Designing an antibody against a Modestobacter ANTAR domain

The surface this antibody covers is a helix, loop and second helix of an ANTAR domain-containing protein from Modestobacter, together with its C-terminal tail. Polar and acidic side chains mingle there with aromatic and aliphatic ones.

Target sequence: MTEDFEAAWRQALADSRAQLESAHEHTRSLQRALISNRRIGIATGILMVQHTLTDREAFDYLVQVSQQHNRKVADIAEDVIYTGHLPDPPA

Starting antibody variable domains: VH: EVQLQQSGAELVRAGSSVKMSCKASGYTFTSYELNWVKQRPGQGLEWIGYILPLIDVAKYNEKFKGKTTLTVDKSSSTAYMQLRSLTSEDSAVYFCARASRIGLVLSLAYWGQGTTLTVSS VL: DIQMTQTTSSLSASLGDRVTISCRASQDIYKYLNWYQQKPDGTVKLLIYYASNLQSGVPSRFSGSGSGTDYSLTISNLEQEDIATYFCQQKYGFRITFGGGTKLEIK

Folding the sequences together gives this model.
């Protein structure tokens, strides 16, 4: 009887901890995505001004450079923010 | 080395259209904007517009909207400019020029040799 | 649009001279000003970018200066190969515009 209650209690605690850790990981993933999206937006704005593009054209430009270079859009965006222009193609 | 090789001289009748080419080599064609510039005899340089080859987007000087169409063929690394409804005012040398960027500075660092267009009555 | 004015359309100088070519913008262009050389055969080359930076492969006798609305190109120790027309160009506004050009001849 005591061992049955302790086992049930330990399982309930383990389940609760697993759910909490899953929720924390999901929150961290959303926070990383939010930051990345803000940086992509800044880079898009730079390209809009630089090339007299609409927001759709500028974002498409980032995406196509990302595909051409086989690099994440967020990484291309960081390059644009720090240098003021799209990166050269890799060697 | 970066090279822009333009098509040969054209003699065309007024009212017709012409399409001239600019073949790029020595760099990744889709990574740089390509500008077009007009020069009438004995006159200065006039900017027509540019094209971004990667996304196939062209932007024009308002004066040349309706007169010009800029296109690219990515597979051959070639840009084209079409001029329509030709008049004597269109007789000029036309250059293509590849832009370069250093920070926020845009310059036309590499030029083609020019294509001479003569429009006859 | 931003107008670029080169009031001197033609200029004569002797070999070895120092020559200055002027360019004025209709408004402040914050040094977003380039210089180009067009040889008699029609060939065009970039000389100076961002008012004062020498393009790769351009002889050091070429220099640029200026700010605001007033810019200049200086050629020291003029050589025969410097026979050309020189254009200034801005890209601060939305559209690229060029000056009218200054034709340099050697006496």
């Amino acid at each position: 009887m005591t061992e049955d209650f302790e086992a049930a209690w330990r399982q309930a605690l383990a389940d609760s901890r697993a759910q909490l850790e899953s929720a924390h990981e999901h929150t961290r993933s959303l926070q990383r995505a939010l930051i990345s999206n803000r940086r992509i937006g800044i880079a898009t704005g730079i390209l809009m001004v630089q090339h007299t593009l609409t927001d759709r054209e500028a974002f498409d430009y980032l995406v196509q450079v990302s595909q051409q270079h086989n690099r994440k859009v967020a990484d291309i965006a960081e390059d644009v923010i720090y240098t003021g222009h799209l990166p050269d193609p890799p060697a | 080395e970066v090279q822009l090789q333009q098509s040969g001289a054209e003699l065309v009748r007024a009212g017709s259209s012409v399409k001239m080419s600019c073949k790029a080599s020595g760099y990744t064609f889709t990574s740089y904007e390509l500008n077009w510039v007009k020069q009438r005899p004995g006159q200065g340089l006039e900017w027509i517009g540019y094209i971004l080859p990667l996304i196939d987007v062209a932007k024009y000087n308002e004066k040349f909207k309706g007169k010009t169409t800029l296109t690219v063929d990515k597979s051959s690394s070639t840009a084209y400019m079409q001029l329509r409804s030709l008049t004597s005012e269109d007789s000029a040398v036309y250059f293509c020029a590849r832009a370069s960027r250093i920070g926020l500075v845009l310059s036309l660092a590499y030029w083609g040799q020019g294509t001479t267009l003569t429009v006859s009555s | 649009d931003i107008q670029m004015t080169q009031t001197t359309s033609s200029l004569s100088a002797s070999l070895g001279d120092r020559v200055t070519i002027s360019c004025r913008a209709s408004q402040d262009i914050y040094k977003y000003l380039n210089w180009y050389q067009q040889k008699p055969d029609g060939t065009v080359k970039l000389l100076i970018y961002y008012a004062s930076n020498l393009q790769s492969g351009v002889p050091s006798r070429f220099s640029g200066s200026g700010s605001g609305t007033d810019y200049s190109l200086t050629i020291s120790n003029l050589e025969q190969e410097d026979i050309a027309t020189y254009f200034c160009q801005q890209k601060y506004g939305f559209r690229i515009t060029f000056g009218g050009g200054t034709k340099l001849e050697i006496k």

Numbering runs sequentially along each chain, without an antibody numbering scheme. All structures and effects of sequence changes here are computed, not measured.

At the start, heavy-chain CDR-H2 lies across target His51 to Val65, CDR-H1 reaches target His51, Gln68 and the tail, and CDR-H3 meets target Gln50, Gly84 and His85. Each variant makes one swap in the best design so far and is compared with it.

1. What does changing heavy-chain tyrosine 50 to arginine do to binding? Prediction: it reduces binding. The CDR-H2 tyrosine rests against target His51 and hydrogen-bonds to its backbone. Arginine keeps a backbone bond there and adds one to target Thr52, but loses the ring contact, while heavy-chain Lys59 leaves target Leu53. The aromatic ring seems worth more than the extra hydrogen bond.

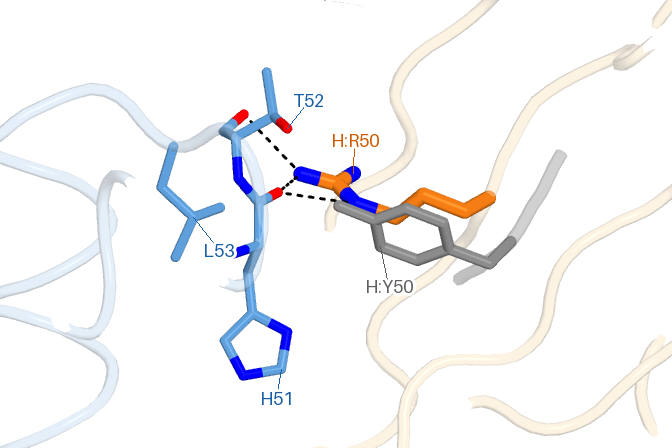
Heavy-chain tyrosine 50 to arginine beside target His51, Thr52 and Leu53, with the old side chain gray, the new one orange and the target blue. Only one of the repeated predictions is pictured each time, with dashes for its possible hydrogen bonds; only those that persist from model to model count as bonds in the text.

2. Does heavy-chain glutamate 33 to proline bring stronger binding? Prediction: no, binding weakens sharply. Glu33 in CDR-H1 hydrogen-bonds to target His51. Proline cannot make that side-chain bond and also constrains the backbone. Either could matter, but the modelled complex is too uncertain to say which.

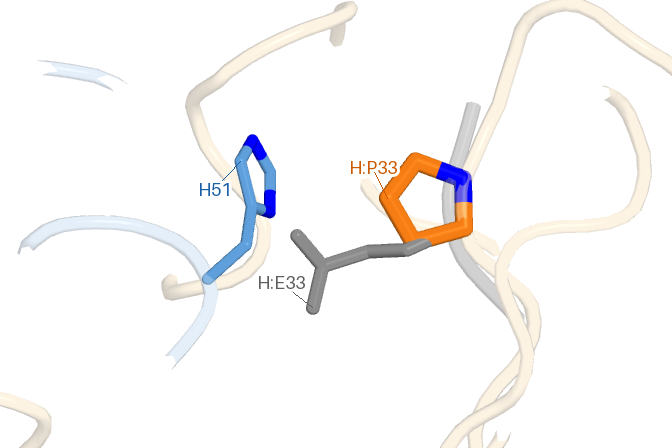
Heavy-chain glutamate 33 to proline, with target His51.

3. Does heavy-chain isoleucine 102 to glutamine favour binding or disfavour it? Prediction: neither, it seems. This CDR-H3 isoleucine has no consistent contact with the target, and glutamine only grazes target His85. The position appears too peripheral for polarity to matter, and isoleucine stays.

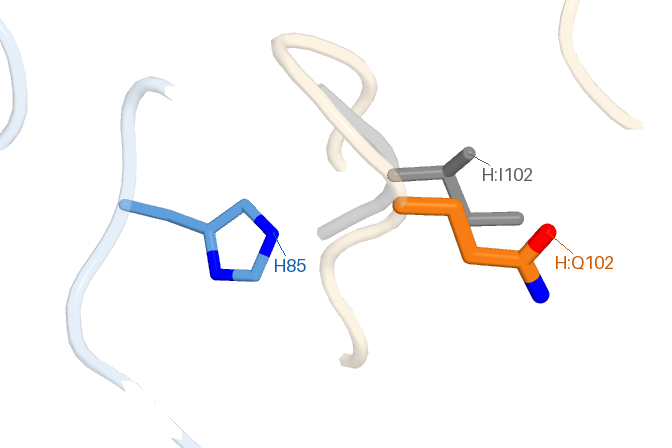
Heavy-chain isoleucine 102 to glutamine, with target His85.

4. Does heavy-chain leucine 104 to glycine sacrifice binding strength? Prediction: no, strength is roughly preserved. Leu104 in CDR-H3 leans on target Gly84, whereas glycine just brushes target Gln50, Thr83, Gly84 and His85. In this design the leucine seems to contribute little, though the swap brings no gain and is not kept.

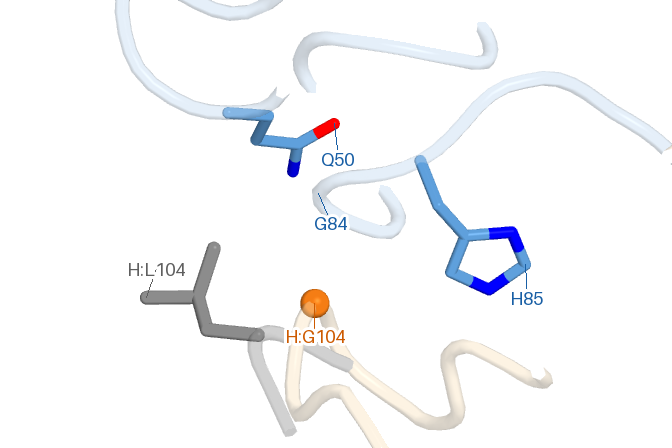
Heavy-chain leucine 104 to glycine, with target Gln50, Gly84 and His85.

5. Is binding lost with heavy-chain alanine 99 to glutamate? Prediction: no, it is gained. Alanine, at the base of CDR-H3, has no lasting target contact, while glutamate just reaches target His51 and Tyr61. The heavy-chain Ser31 backbone gains a hydrogen bond to target Tyr61, and heavy-chain Ile55 settles against target Leu53 and Glu57. Heavy-chain Leu52 gives up target His51 and Leu53. An acid may suit the nearby histidine and tyrosine hydroxyl, but its touch is so light that the benefit may lie in reseating the interface. Glu99 is carried forward.

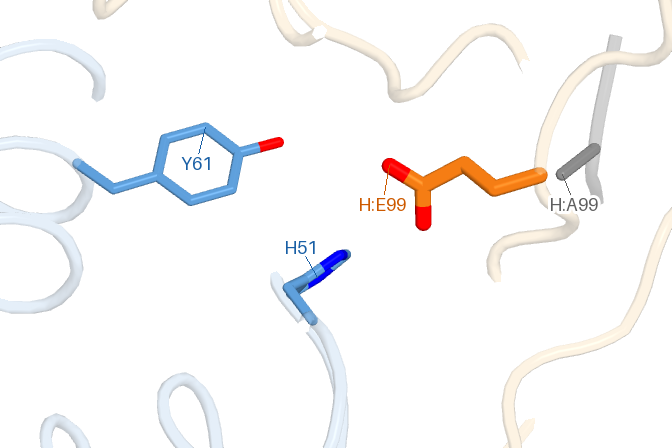
Heavy-chain alanine 99 to glutamate, with target His51 and Tyr61.

6. With Glu99 in place, how does heavy-chain leucine 104 to glycine affect binding? Prediction: binding is greatly reduced. Glycine keeps a backbone hydrogen bond that Leu104 now makes to target Gln50, but loses the contact with target Gly84. Hydrogen bonds from heavy-chain Gly103 to target Gln50 and from light-chain Lys91 to the target Val49 backbone also vanish. The leucine may steady the loop in this arrangement, which would explain why a formerly harmless swap is now costly.

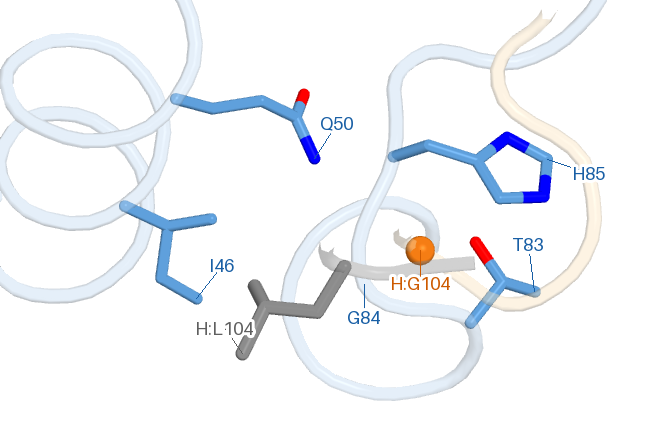
Heavy-chain leucine 104 to glycine, with target Ile46, Gln50, Thr83, Gly84 and His85.

7. Does heavy-chain serine 100 to glutamine strengthen binding? Prediction: no, binding weakens. Neither residue holds a contact with the target. However, neighbouring heavy-chain Arg101 loses its hydrogen bond to target Tyr61, and heavy-chain Ile55 slips off target Leu53 and Glu57. The longer side chain may disturb CDR-H3 from within.

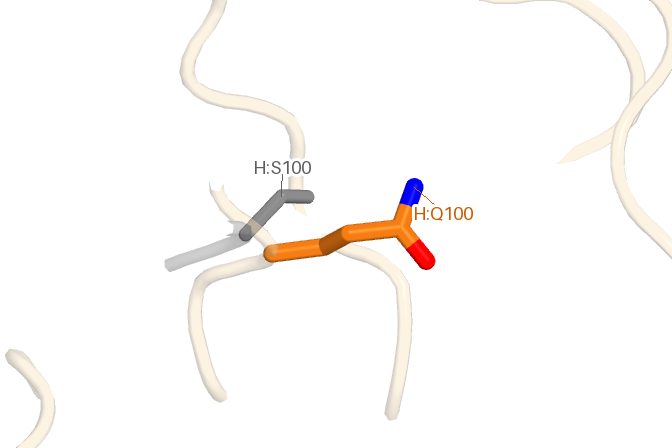
Heavy-chain serine 100 to glutamine, with no target residue close enough to draw.

8. Does heavy-chain isoleucine 102 to glutamine help or hinder the Glu99 design? Prediction: neither, apparently. Both side chains only skim target His85, which again suggests a tolerant edge position. Isoleucine is retained.

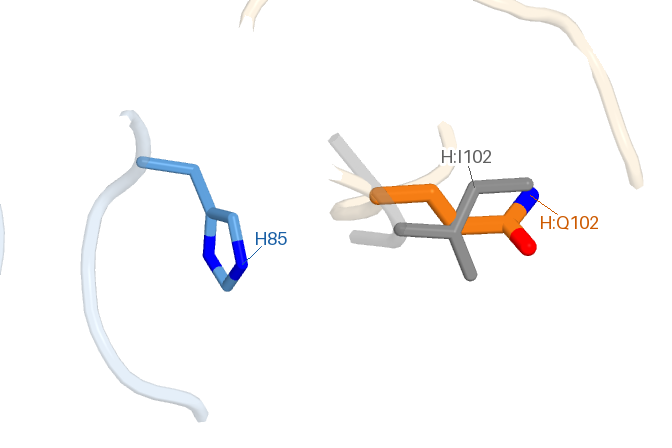
Heavy-chain isoleucine 102 to glutamine near target His85, with the old binder laid onto the new pose.

9. Does heavy-chain leucine 34 to methionine cost binding strength? Prediction: yes, strength is sacrificed. Neither side chain engages the target from this CDR-H1 position. Yet the heavy-chain Ser31 bond to target Tyr61 disappears, as do the heavy-chain Ile55 contacts with target Leu53 and Glu57, undoing the gains that came with Glu99. Methionine probably alters the packing beneath the loop.

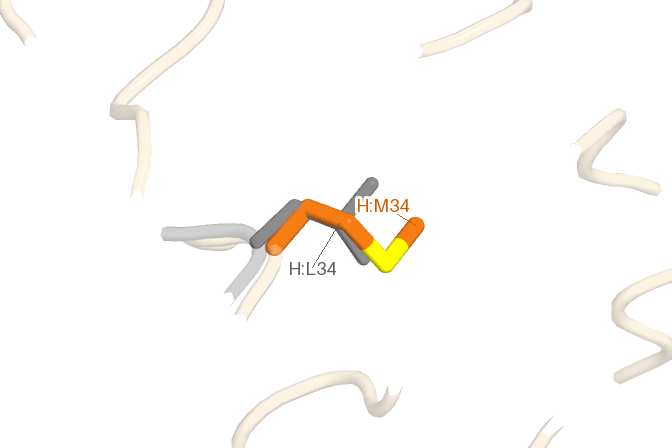
Heavy-chain leucine 34 to methionine, with no target residue near enough to show.

10. Is binding lost with heavy-chain leucine 54 to glutamine? Prediction: yes, it declines steeply. Leu54 in CDR-H2 nestles against target Tyr61, Gln64 and Val65. No reliable arrangement emerges for the variant, but a polar amide is plausibly a poor partner for this largely nonpolar patch of helix.

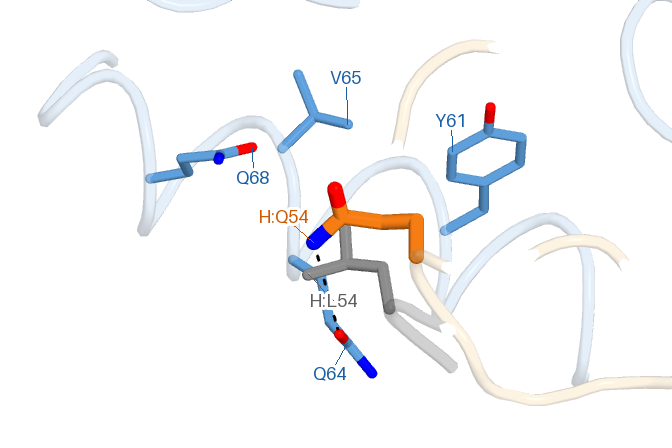
Heavy-chain leucine 54 to glutamine, with target Tyr61, Gln64, Val65 and Gln68.

11. What follows for binding from heavy-chain alanine 109 to glycine? Prediction: enhanced binding. This position at the end of CDR-H3 makes no steady target contact with either residue, so the contacts do not explain the gain. Glycine might let the loop settle more easily. Gly109 joins Glu99 in the best design so far.

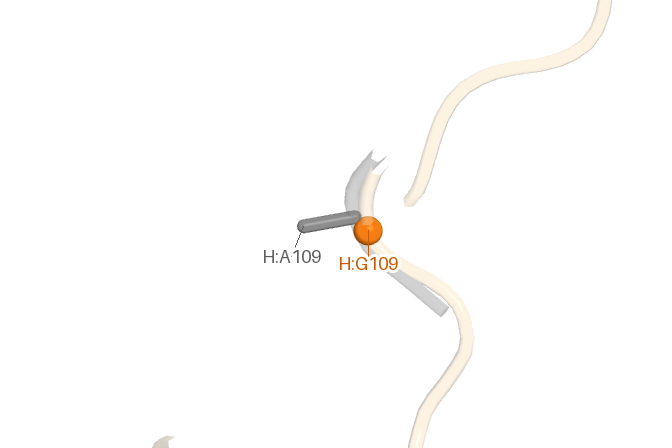
Heavy-chain alanine 109 to glycine, with no target residue within drawing range.

12. Does heavy-chain leucine 52 to tyrosine bring tighter binding? Prediction: no, binding is much weaker. Leucine touches target Tyr61. Tyrosine keeps that contact, reaches target His51 and Leu53, and hydrogen-bonds to the histidine. But heavy-chain Glu33 no longer lies against target His51, and heavy-chain Ile55 loses target Leu53 and Glu57. The larger ring seems to win its contacts by crowding out its neighbours.

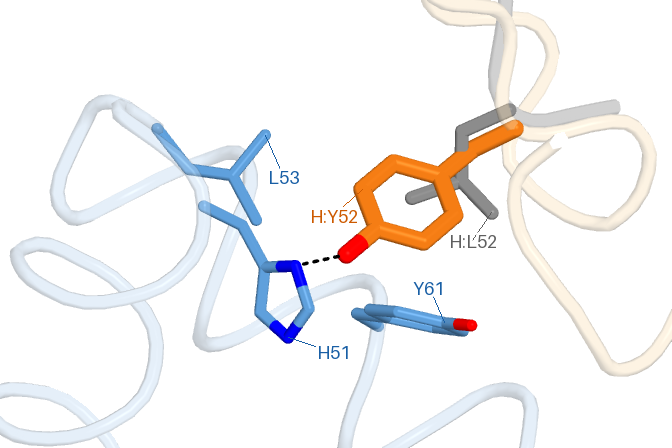
Heavy-chain leucine 52 to tyrosine, with target His51, Leu53 and Tyr61.

13. Does heavy-chain serine 31 to isoleucine favour binding or disfavour it? Prediction: it strongly disfavours it. Serine hydrogen-bonds to target Gln68 and touches target Pro89. Isoleucine keeps the backbone bond to target Tyr61 but trades those other contacts for target His69, and heavy-chain Tyr32 also parts from target Pro89. A small polar residue appears to fit better between helix and tail.

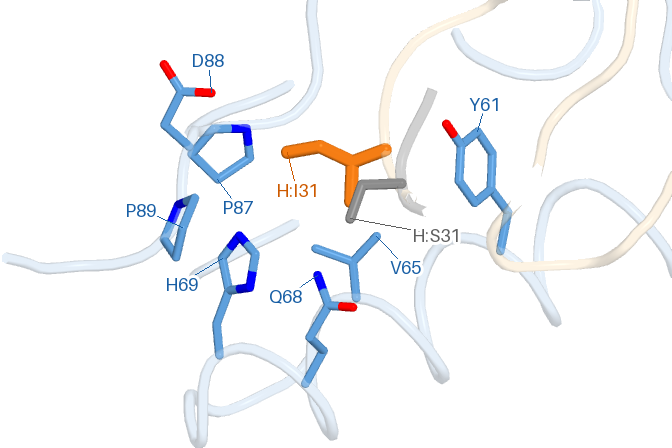
Heavy-chain serine 31 to isoleucine, with target Tyr61, Gln68, His69 and Pro89 among the residues drawn.

14. Does heavy-chain leucine 52 to glycine give up binding strength? Prediction: yes, a great deal. Glycine removes the side chain that meets target Tyr61, and the variant cannot be placed on the target with any certainty. Taken with the tyrosine variant, this suggests that the position needs a medium-sized hydrophobic residue.

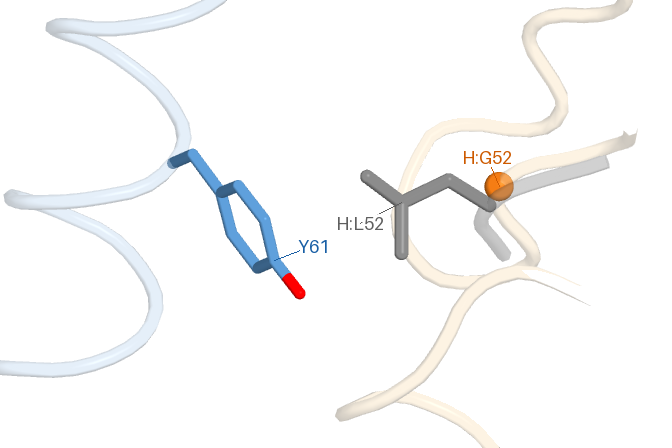
Heavy-chain leucine 52 to glycine near target Tyr61, with the variant laid onto the earlier design's pose.

15. With Gly109 present, is binding lost with heavy-chain serine 100 to glutamine? Prediction: yes, it declines. Again neither residue engages the target, and this time no contact change accounts for the drop. The preference for serine may therefore reflect the loop's own shape.

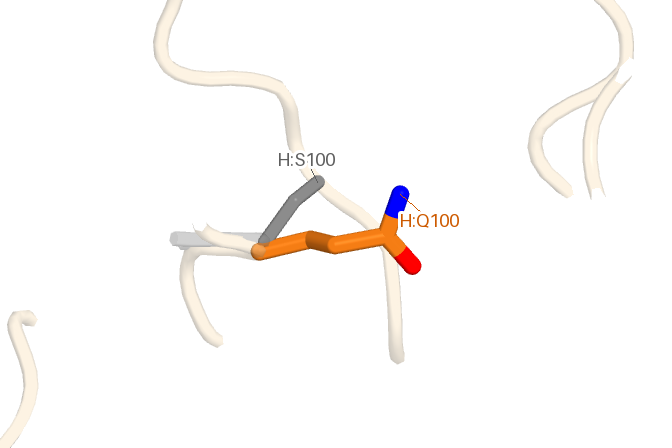
Heavy-chain serine 100 to glutamine, with no target residue close enough to appear.

16. What does heavy-chain glutamate 99 to leucine mean for binding? Prediction: greatly reduced binding. Leucine loses glutamate's light touch on target His51 and Tyr61. Heavy-chain Ser31 loses its hydrogen bonds to target Tyr61 and Gln68, and heavy-chain Tyr32 leaves target Pro89. Since glutamate outperforms both alanine and leucine, its charge or polarity probably matters more than simply filling space.

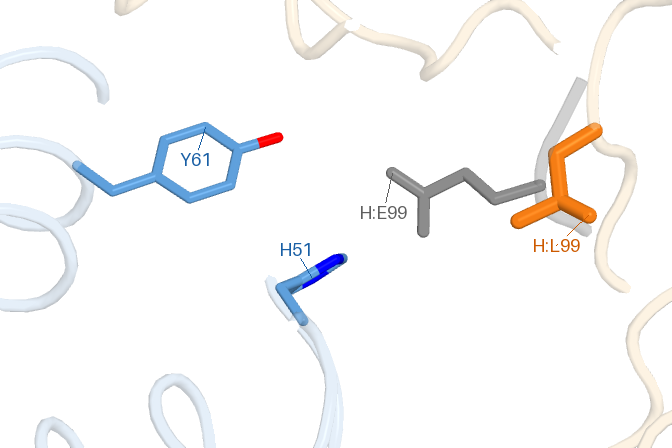
Heavy-chain glutamate 99 to leucine, with target His51 and Tyr61.

The best design overall carries heavy-chain alanine 99 to glutamate and alanine 109 to glycine. It is predicted to bind far better than the starting antibody, through a confidently modelled interface.

Final sequences: VH: EVQLQQSGAELVRAGSSVKMSCKASGYTFTSYELNWVKQRPGQGLEWIGYILPLIDVAKYNEKFKGKTTLTVDKSSSTAYMQLRSLTSEDSAVYFCARESRIGLVLSLGYWGQGTTLTVSS VL: DIQMTQTTSSLSASLGDRVTISCRASQDIYKYLNWYQQKPDGTVKLLIYYASNLQSGVPSRFSGSGSGTDYSLTISNLEQEDIATYFCQQKYGFRITFGGGTKLEIK

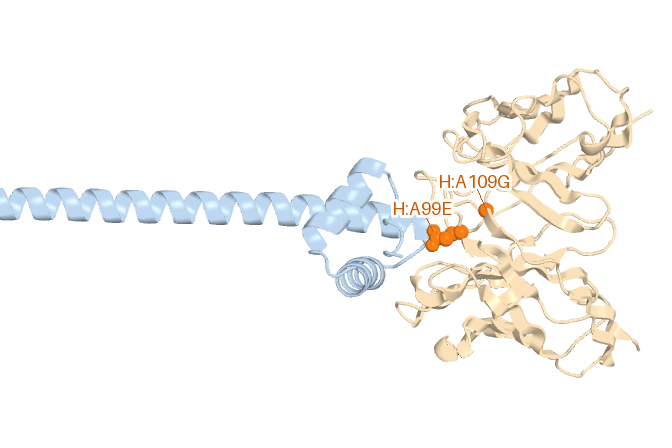
The whole final complex, with the target pale blue, the antibody pale orange and the side chains that differ from the start as orange spheres.

What, then, does this target want? On the helix around target Tyr61 and Val65, the predictions favour aliphatic side chains: heavy-chain Leu52 and Leu54, with Ile55 spanning across to target Leu53. Around target His51 they favour an aromatic ring at heavy-chain 50 and glutamates at 33 and 99. Between target Gln68 and Pro89 they favour the small, polar heavy-chain Ser31, and at target Gly84 the bulk of heavy-chain Leu104 once Glu99 is present. The heavy-chain Lys59 salt bridge to target Glu57 and the hold of light-chain Lys91 and Phe94 on target Thr52 also feature in the model, though no swap tests them.

Behind the interface, the predictions favour heavy-chain Leu34, Ser100 and Gly109, while position 102 accepts isoleucine or glutamine. They argue against these heavy-chain changes: proline at 33, a much larger or smaller residue at 52, a polar one at 54, and hydrophobic bulk at 31 or 99. Above all, they discourage new contacts that come at the expense of the neighbouring ones.